# Reading an antibody interface with a DUF2158 protein

The starting design is an antibody Fv that sits across loops and neighboring strands of a DUF2158 domain-containing protein from Acetobacteraceae. All structures and binding effects described here are computed, and none has been measured.

Target sequence: MAKHKFAVGDRVALLHNSSNINVRPGVYTIVRAMPVTSQGCQYRAKNTMDNHERVFDEVQLREA

Starting design: VH: EVQLLESGPGLVKPSQTLSLTCTVSGGSRSILRYYLSWIRQHPGKGLEWIGYIFGSDNTVYNPSLKSRVAMSVDTSKNQFSLTLSSVTAADTAVYYCARSDPEYLAFDIWGQGTLVTVSS VL: DIQMTQSPSSLSASVGDRVTIACRASQSISIYLNWYQQKPGKAPKLLIYAASNLQSGVPSRFSGSGSGTDFTLTISSVRPEDFATYFCQQTATWLWTFGQGTKVDIK

The predicted pose of the binder on its target:
């Protein structure tokens, strides 16, 4: 079973991939670790420049 | 103080591959924590963003150049590199390396630029 | 692609004049716009980030405003060292684009 790499409050930077082509790059703050599914670890995160929250796969994120 | 410096040949023949390296000196954070870009400026014209590398291998390239561009990073030398294949005279430009902090995505540090001339 | 259009393409000003430069995005970029100054033979220098934030070390006579599609760079009282070309740049998407530039000549 996959284990969450990031915790609430962590600052992460977005990695470009085919699923986020319309999302602003840059730093996000983790606001929630989502329940682990067969598709892996996901997070709700908020862009540091505005209040928009989005769900990202762990593979799209790195430490900021 | 963080500094970026471009290096590579100033003259490249048509159909060859242009190769440039940017050396990062100073600073306390790994260069993998920044968006590391190449930007070029044709004589008498504006700025054209070529692309970036982020982390060890996450790249985004300007679609106008995508089939000819590759970027890489060498953390042991604190360097990142650009190759542009099959060059023509239209690729003559000053080439800059620059970095952007992921937080505000602005090019806060630029290299001095290096002129690359593509000519027989 | 988000296209950035600057106006005017060039202007002339006397020392002490208020100078304004406009930048228009082809679609909304919220506040994700930066301004750069480039002097002849030199690399660009960051002036303003996120539409209105003054970069450290930049004189307070420079300011930025706007959101959405319409942005302005203002020099409140232009000085001889402000002779340069100014570029806007958006970072709202992964394909970062620059405006074509505005050349400011000092009379």
């Amino acid at each position: 079973m996959a284990k969450h790499k990031f915790a609430v409050g962590d600052r992460v930077a977005l990695l470009h991939n085919s699923s986020n082509i319309n999302v602003r790059p840059g730093v996000y703050t983790i606001v929630r670790a989502m329940p682990v599914t067969s598709q892996g670890c996901q997070y709700r995160a908020k862009n540091t420049m505005d209040n928009h929250e989005r769900v990202f796969d762990e593979v799209q994120l790195r430490e900021a | 103080e963080v500094q970026l410096l471009e290096s590579g040949p100033g003259l490249v023949k048509p159909s060859q591959t242009l190769s440039l390296t940017c050396t990062v000196s100073g600073g306390s954070r790994s260069i993998l924590r920044y968006y590391l870009s190449w930007i070029r400026q044709h004589p008498g014209k504006g700025l054209e963003w070529i692309g970036y590398i982020f982390g060890s291998d996450n790249t985004v390239y300007n679609p106008s150049l995508k089939s000819r561009v590759a970027m890489s990073v060498d953390t042991s030398k604190n360097q990142f590199s650009l190759t542009l294949s099959s060059v023509t005279a239209a690729d003559t430009a000053v080439y800059y390396c620059a970095r952007s902090d992921p937080e505000y995505l602005a090019f806060d540090i630029w290299g001095q630029g290096t002129l690359v001339t593509v000519s027989s | 692609d988000i296209q950035m259009t600057q106006s005017p393409s060039s202007l002339s000003a006397s020392v002490g004049d208020r100078v304004t430069i406009a930048c228009r995005a082809s679609q909304s970029i919220s506040i994700y716009l930066n301004w750069y100054q480039q002097k002849p033979g030199k690399a660009p220098k960051l002036l303003i980030y996120a539409a209105s934030n003054l970069q450290s070390g930049v004189p307070s006579r420079f300011s930025g405003s706007g959101s959405g599609t319409d942005f302005t760079l203002t020099i409140s009282s232009v000085r001889p060292e402000d002779f340069a070309t100014y570029f806007c740049q958006q970072t709202a998407t992964w394909l970062w684009t620059f405006g074509q530039g505005t050349k400011v000549d000092i009379k």

Binder residues are marked HC (heavy chain) or LC (light chain) and numbered sequentially along each chain. CDR-H2 lies against target Ala13, Leu15, His16 and Arg62, while CDR-H1 reaches the end of the target chain. In CDR-H3, HC Pro102 forms a backbone hydrogen bond with target Val27, and HC Glu103 makes a salt bridge with target Arg11. The light chain meets the target loops around Ile21 and Met49.

Each mutant is built from and compared with the reference, the best design so far, which is initially the starting design.

## HC F54V

HC Phe54, in CDR-H2, rests against target Ala13, Leu15 and Arg62. What happens when valine replaces it?

Prediction: The modelled interface deteriorates, and phenylalanine stays. Valine only grazes target Arg62, so it is probably too short to cover the nonpolar patch formed by Ala13 and Leu15.

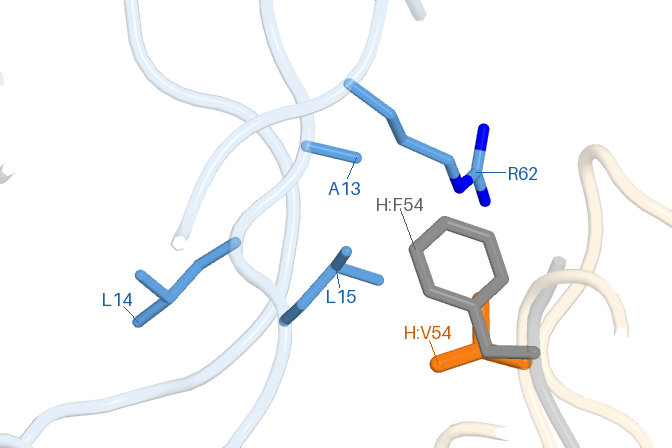
HC F54V beside target Ala13, Leu14, Leu15 and Arg62, with the old side chain gray, the new one orange and target residues blue. Throughout, dashed lines are the polar contacts of just the one model drawn; a bond that most other predictions lack is treated as absent in the text.

## HC N58G

HC Asn58, also in CDR-H2, contacts target Leu15 and His16 and hydrogen-bonds to the His16 backbone. How does glycine fare here?

Prediction: The change is predicted to destabilize the complex and is dropped. Glycine loses the hydrogen bond and most contact with both residues. HC Tyr52 gains a hydrogen bond to target His16, apparently too little to compensate.

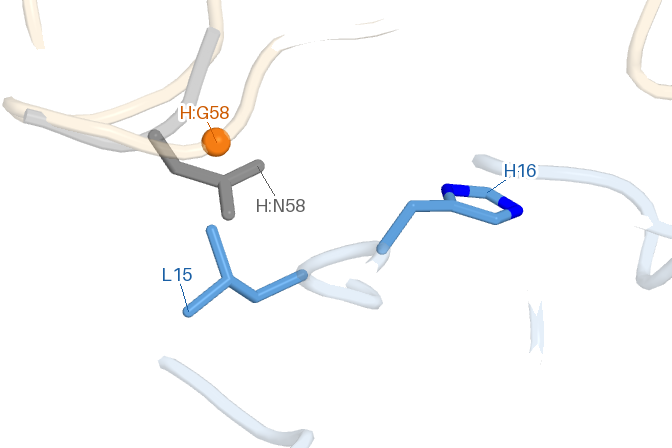
HC N58G with target Leu15 and His16.

## LC Y32F

In CDR-L1, LC Tyr32 lies against target Arg24 and Met49 and hydrogen-bonds to Asp50. What follows when phenylalanine removes its hydroxyl?

Prediction: The predicted effect is positive, and this mutant becomes the reference. The ring keeps its neighbors and now rests against target Asp50 without a hydrogen bond. Burying a hydroxyl means stripping water from it, a cost the original bond may not have repaid.

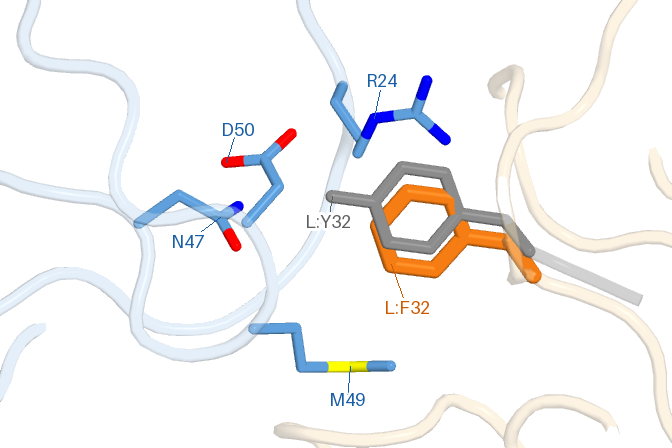
LC Y32F with target Arg24, Asn47, Met49 and Asp50.

## HC F54L

The ring of HC Phe54 spans target Ala13, Leu15 and Arg62. How does leucine, a larger aliphatic residue than valine, compare?

Prediction: This mutant is less likely to bind, by the model, and is set aside. Leucine reaches target Leu15 and Arg62 but misses Ala13. Hydrogen bonds appear elsewhere, yet full coverage of this patch seems to matter more.

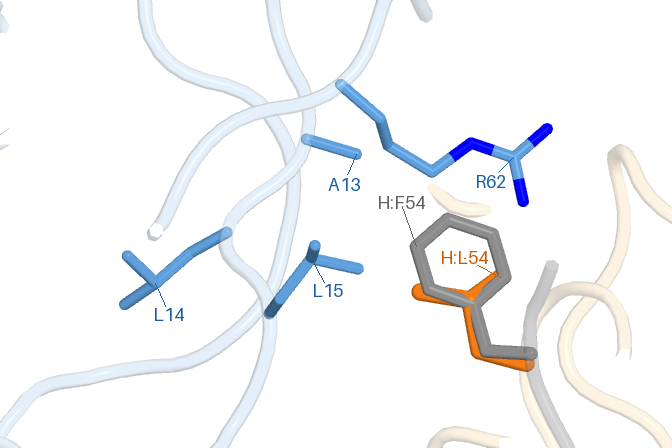
HC F54L with target Ala13, Leu14, Leu15 and Arg62.

## HC N58L

In the current reference, HC Asn58 touches target Leu15 and bonds to the His16 backbone. What does the similarly sized but nonpolar leucine do?

Prediction: Leucine is predicted to be damaging, so asparagine remains. It contacts both target residues, but its side chain cannot hydrogen-bond, and HC Phe54 loses contact with target Leu15. These losses may outweigh a new salt bridge between HC Asp57 and target Arg62.

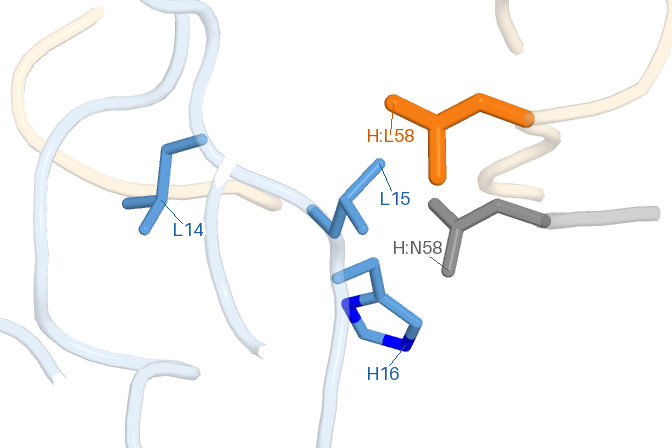
HC N58L with target Leu14, Leu15 and His16.

## HC N58D

Aspartate has nearly the shape of HC Asn58, which meets target Leu15 and the His16 backbone. What comes of exchanging the amide for a carboxylate?

Prediction: The predicted effect is negative, and the reference stands. Contact with target Leu15 survives, but the hydrogen bond disappears. A plausible explanation is that aspartate lacks the amide's hydrogen-bond donor and puts a charge beside a nonpolar residue.

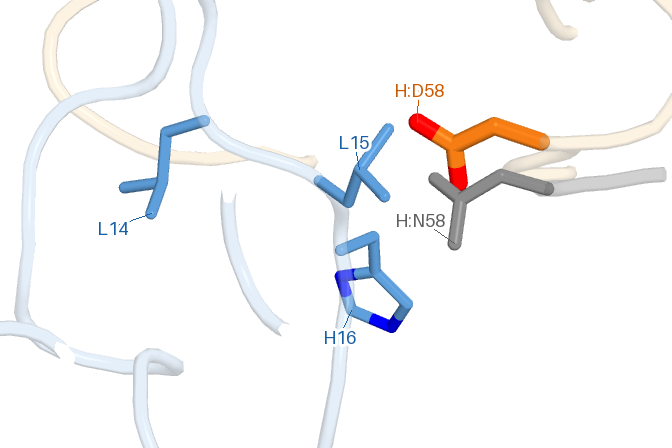
HC N58D with target Leu14, Leu15 and His16.

## LC F32Q

LC Phe32 sits among target Arg24, Met49 and Asp50. How does the site respond to flexible, polar glutamine?

Prediction: Glutamine is predicted to destabilize the complex and is not kept. It still meets target Arg24 and Met49 but loses Asp50. A flat, nonpolar ring probably offers these long side chains a better surface than an amide does.

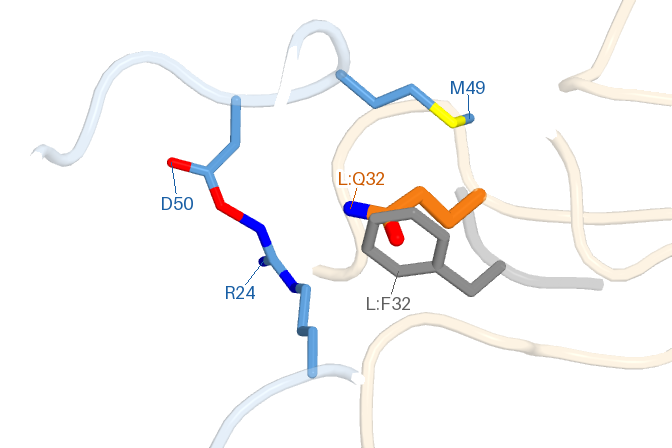
LC F32Q with target Arg24, Met49 and Asp50.

## LC A92F

LC Ala92, in CDR-L3, only brushes target Arg24 and Pro25. What is the effect of a bulky phenylalanine?

Prediction: The change is predicted to be tolerated, with no clear gain, so alanine stays. The ring settles against target Arg24. There seems to be room here, but little reward for filling it.

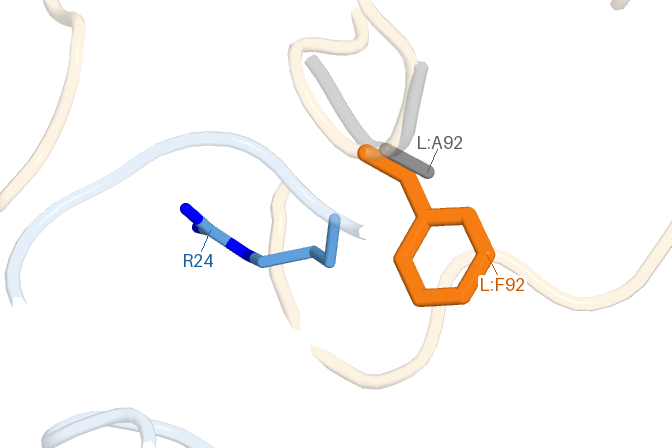
LC A92F with target Arg24.

## HC V60A

HC Val60, in CDR-H2, leans on target His16. What happens when it is trimmed to alanine?

Prediction: The modelled interface improves, and the change joins LC Y32F in the reference. Alanine still contacts target His16. Elsewhere, HC Tyr35 gains contact with target Pro25 and Gly26, including a hydrogen bond to the Gly26 backbone, while LC Trp94 loses its hold on target Leu14 and Asn20. Similar shifts accompany LC F32Q, so they cannot explain the gain alone. Reduced crowding at target His16 may contribute.

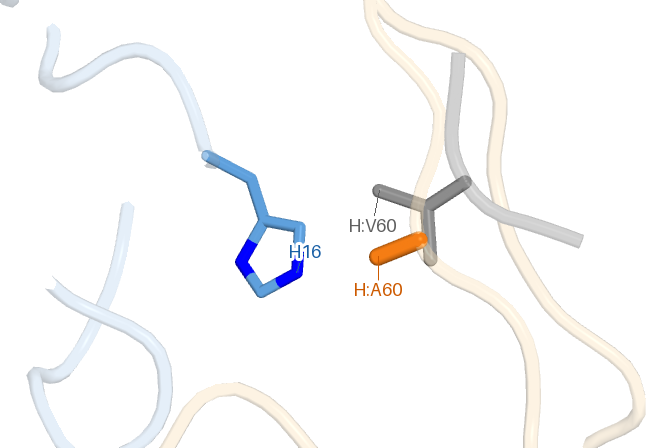
HC V60A with target His16.

## HC A60G

HC Ala60 meets target His16 with just a methyl group for a side chain. What if glycine removes that too?

Prediction: The predicted effect is about neutral, and alanine is retained. Glycine hardly reaches target His16, while CDR-H3 gains contacts with target Arg24 and Val27. Being small may matter more at this position than the methyl contact itself.

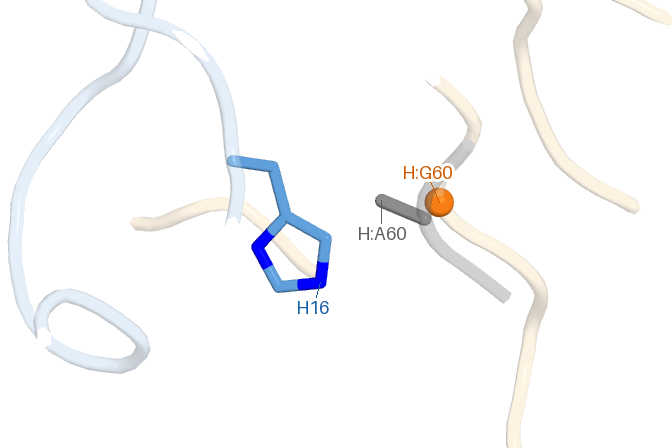
HC A60G with target His16.

## HC F54L alongside HC Ala60

With HC Ala60 in place, HC Phe54 still covers target Ala13, Leu15 and Arg62. How does leucine fare in this setting?

Prediction: The change is again predicted to be damaging and is discarded. Leucine now contacts only target Arg62. Every smaller replacement tried here loses target Ala13, which suggests that the ring's reach is important.

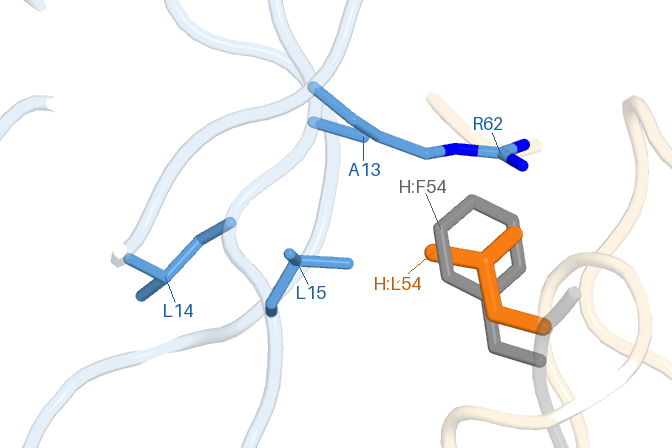
HC F54L with target Ala13, Leu14, Leu15 and Arg62.

## LC W94S

LC Trp94, in CDR-L3, now lies against target His16 and Ile21 and hydrogen-bonds to the backbones of Ile21 and Val23. What follows from substituting small, polar serine?

Prediction: Serine is predicted to stabilize the complex, making this mutant the reference. It touches both target His16 and Ile21, hydrogen-bonds to His16 and pairs backbone to backbone with Ile21, though the Val23 bond is gone. CDR-H3 also gains contacts with target Arg24 and Val27. Removing the bulky ring may let the loops fit together more comfortably while giving the histidine a polar partner.

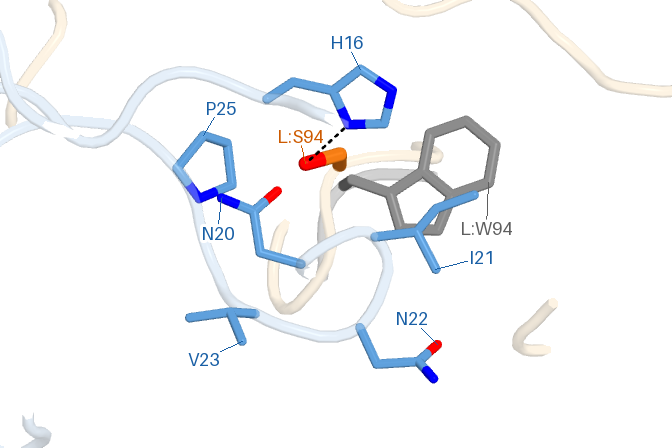
LC W94S with target His16, Asn20, Ile21, Asn22, Val23 and Pro25.

## HC G55I

HC Gly55, in CDR-H2, makes only glancing contact with target Arg62. What does a branched isoleucine do here?

Prediction: By the model, binding is about as likely as before, and glycine stays. Isoleucine rests against target Arg62, but contact with a flexible, charged side chain may be worth little.

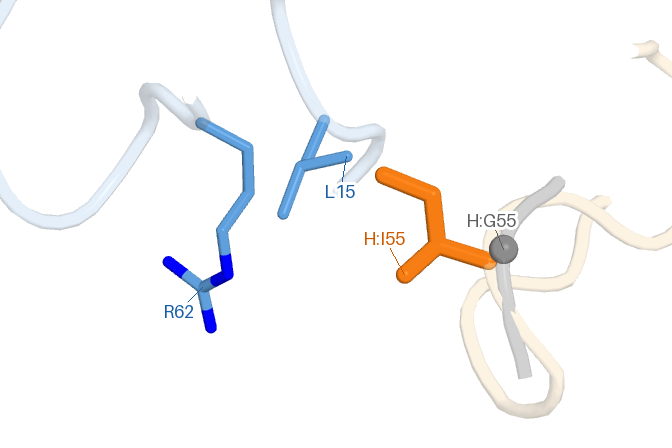
HC G55I with target Leu15 and Arg62.

## HC T59S

HC Thr59, in CDR-H2, is just within reach of target His16. What happens when it loses a methyl group to become serine?

Prediction: The modelled interface is essentially unchanged, and threonine remains. Serine has the same faint contact, suggesting that the methyl contributes little.

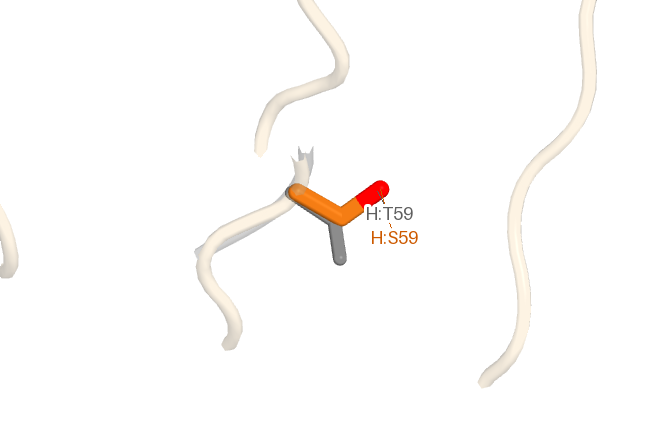
HC T59S, with no target residue close enough to be drawn.

## HC N58E

HC Asn58 contacts target Leu15 and His16 and bonds to the His16 backbone. How does the longer, negatively charged glutamate compare?

Prediction: The predicted effect is strongly negative, and asparagine is kept. Glutamate retains both contacts and a hydrogen bond to that backbone, so the contacts do not explain the large drop. The cost of burying a charge is one possibility, consistent with the aspartate mutant.

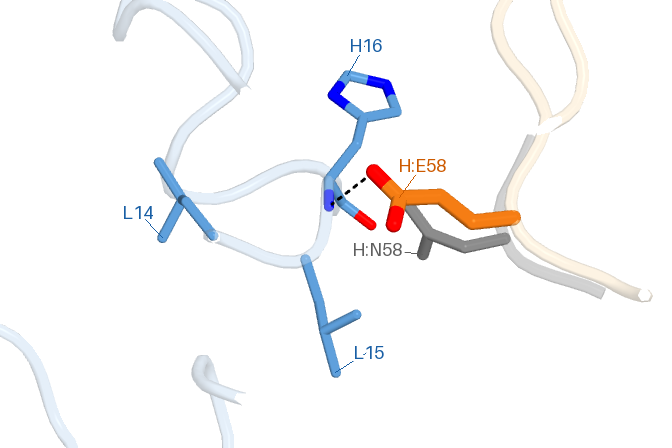
HC N58E with target Leu14, Leu15 and His16.

## LC F32Y

LC Phe32 is now surrounded by target Arg24, Asn47, Met49 and Asp50. What does restoring the original tyrosine do?

Prediction: The modelled interface deteriorates, so phenylalanine stays. Tyrosine keeps these contacts and adds hydrogen bonds to target Asn47 and Asp50, while HC Glu103 loses contact with target Val27. As before, the hydroxyl may cost more to bury than its bonds return.

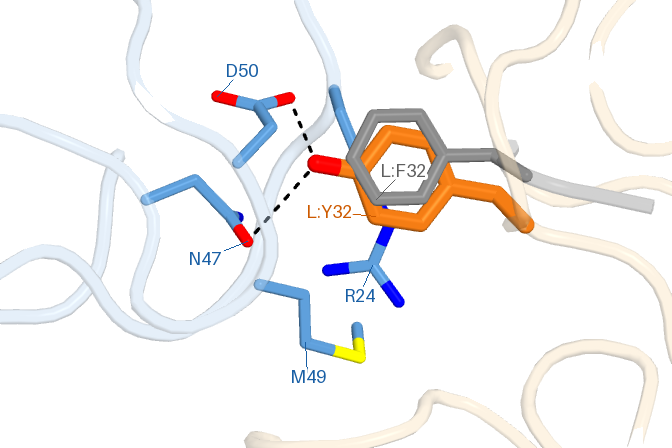
LC F32Y with target Arg24, Asn47, Met49 and Asp50.

## LC I31L

LC Ile31, in CDR-L1, touches target Met49 and Asp50. What is the effect of its isomer, leucine?

Prediction: Leucine is predicted to be tolerated without advantage, and the reference is unchanged. It keeps target Met49 and loses Asp50, which suggests that the latter contact is dispensable at this position.

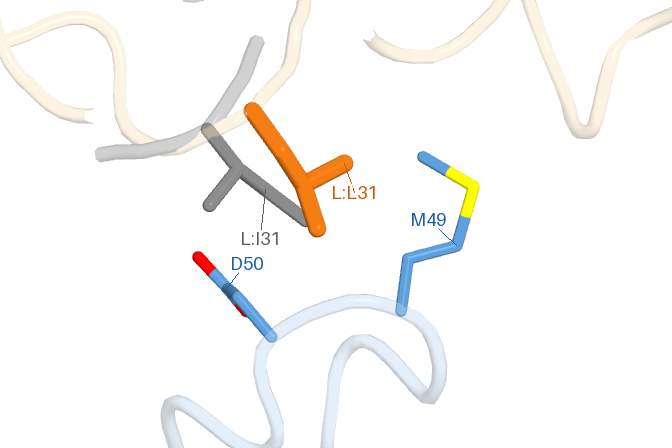
LC I31L with target Met49 and Asp50.

## HC L105H

HC Leu105, in CDR-H3, lies over target Arg24 and Pro25. What happens with histidine in its place?

Prediction: The model makes this mutant less likely to bind, and leucine is retained. Histidine keeps both contacts and hydrogen-bonds to the target Pro25 backbone, but HC Tyr104 loses its backbone bond to target Arg24. That loss, or placing a polar ring against proline, may account for the decline.

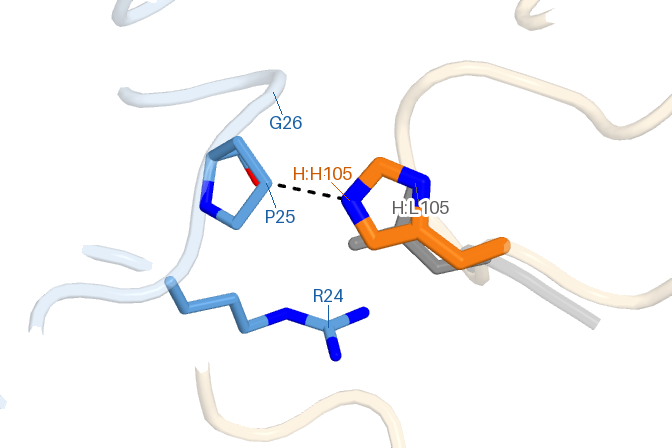
HC L105H with target Arg24, Pro25 and Gly26.

## HC V60A with LC Y32F/W94S

The best design overall carries HC V60A and LC Y32F/W94S. By the model, it is far more likely to bind than the starting design, and its interface is predicted with confidence.

Final design: VH: EVQLLESGPGLVKPSQTLSLTCTVSGGSRSILRYYLSWIRQHPGKGLEWIGYIFGSDNTAYNPSLKSRVAMSVDTSKNQFSLTLSSVTAADTAVYYCARSDPEYLAFDIWGQGTLVTVSS VL: DIQMTQSPSSLSASVGDRVTIACRASQSISIFLNWYQQKPGKAPKLLIYAASNLQSGVPSRFSGSGSGTDFTLTISSVRPEDFATYFCQQTATSLWTFGQGTKVDIK

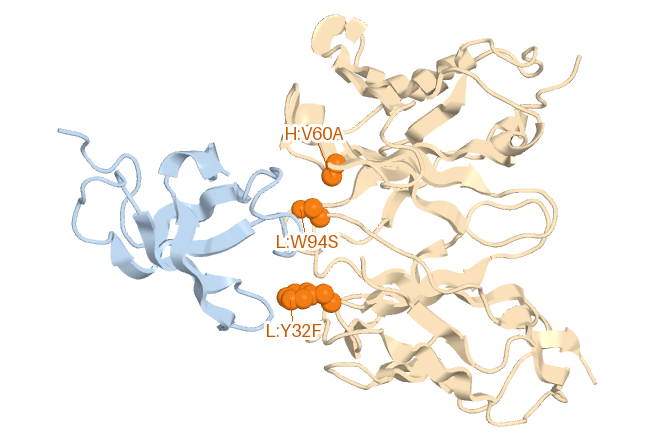
The whole final complex, with the target pale blue, the binder pale orange and the side chains that differ from the start as orange spheres.

## What this target wants from a binder

In CDR-H2, the predictions favor an aromatic HC Phe54 over target Ala13 and Leu15, the neutral amide of HC Asn58 at the target His16 backbone, and a small residue at HC position 60. In the light chain, they favor the nonpolar ring of LC Phe32 between target Arg24 and Met49, and the small, polar LC Ser94 beside target His16 and Ile21.

The modelled interface also centers on target Arg24 and Pro25, where nonpolar HC Leu105 is preferred to histidine and backbone groups of CDR-H3 and CDR-L3 hydrogen-bond to the arginine. HC Tyr35, Pro102 and Glu103 engage target Gly26, Val27 and Arg11, respectively, although no mutant tests their importance.

The predictions argue against shrinking HC Phe54, replacing HC Asn58 (above all with glutamate), or adding polarity at LC position 32. Extra bulk at HC position 55 or LC position 92 brings no clear predicted benefit. An added hydrogen bond is not enough to expect stronger binding, because the group that makes it must also suit its surroundings.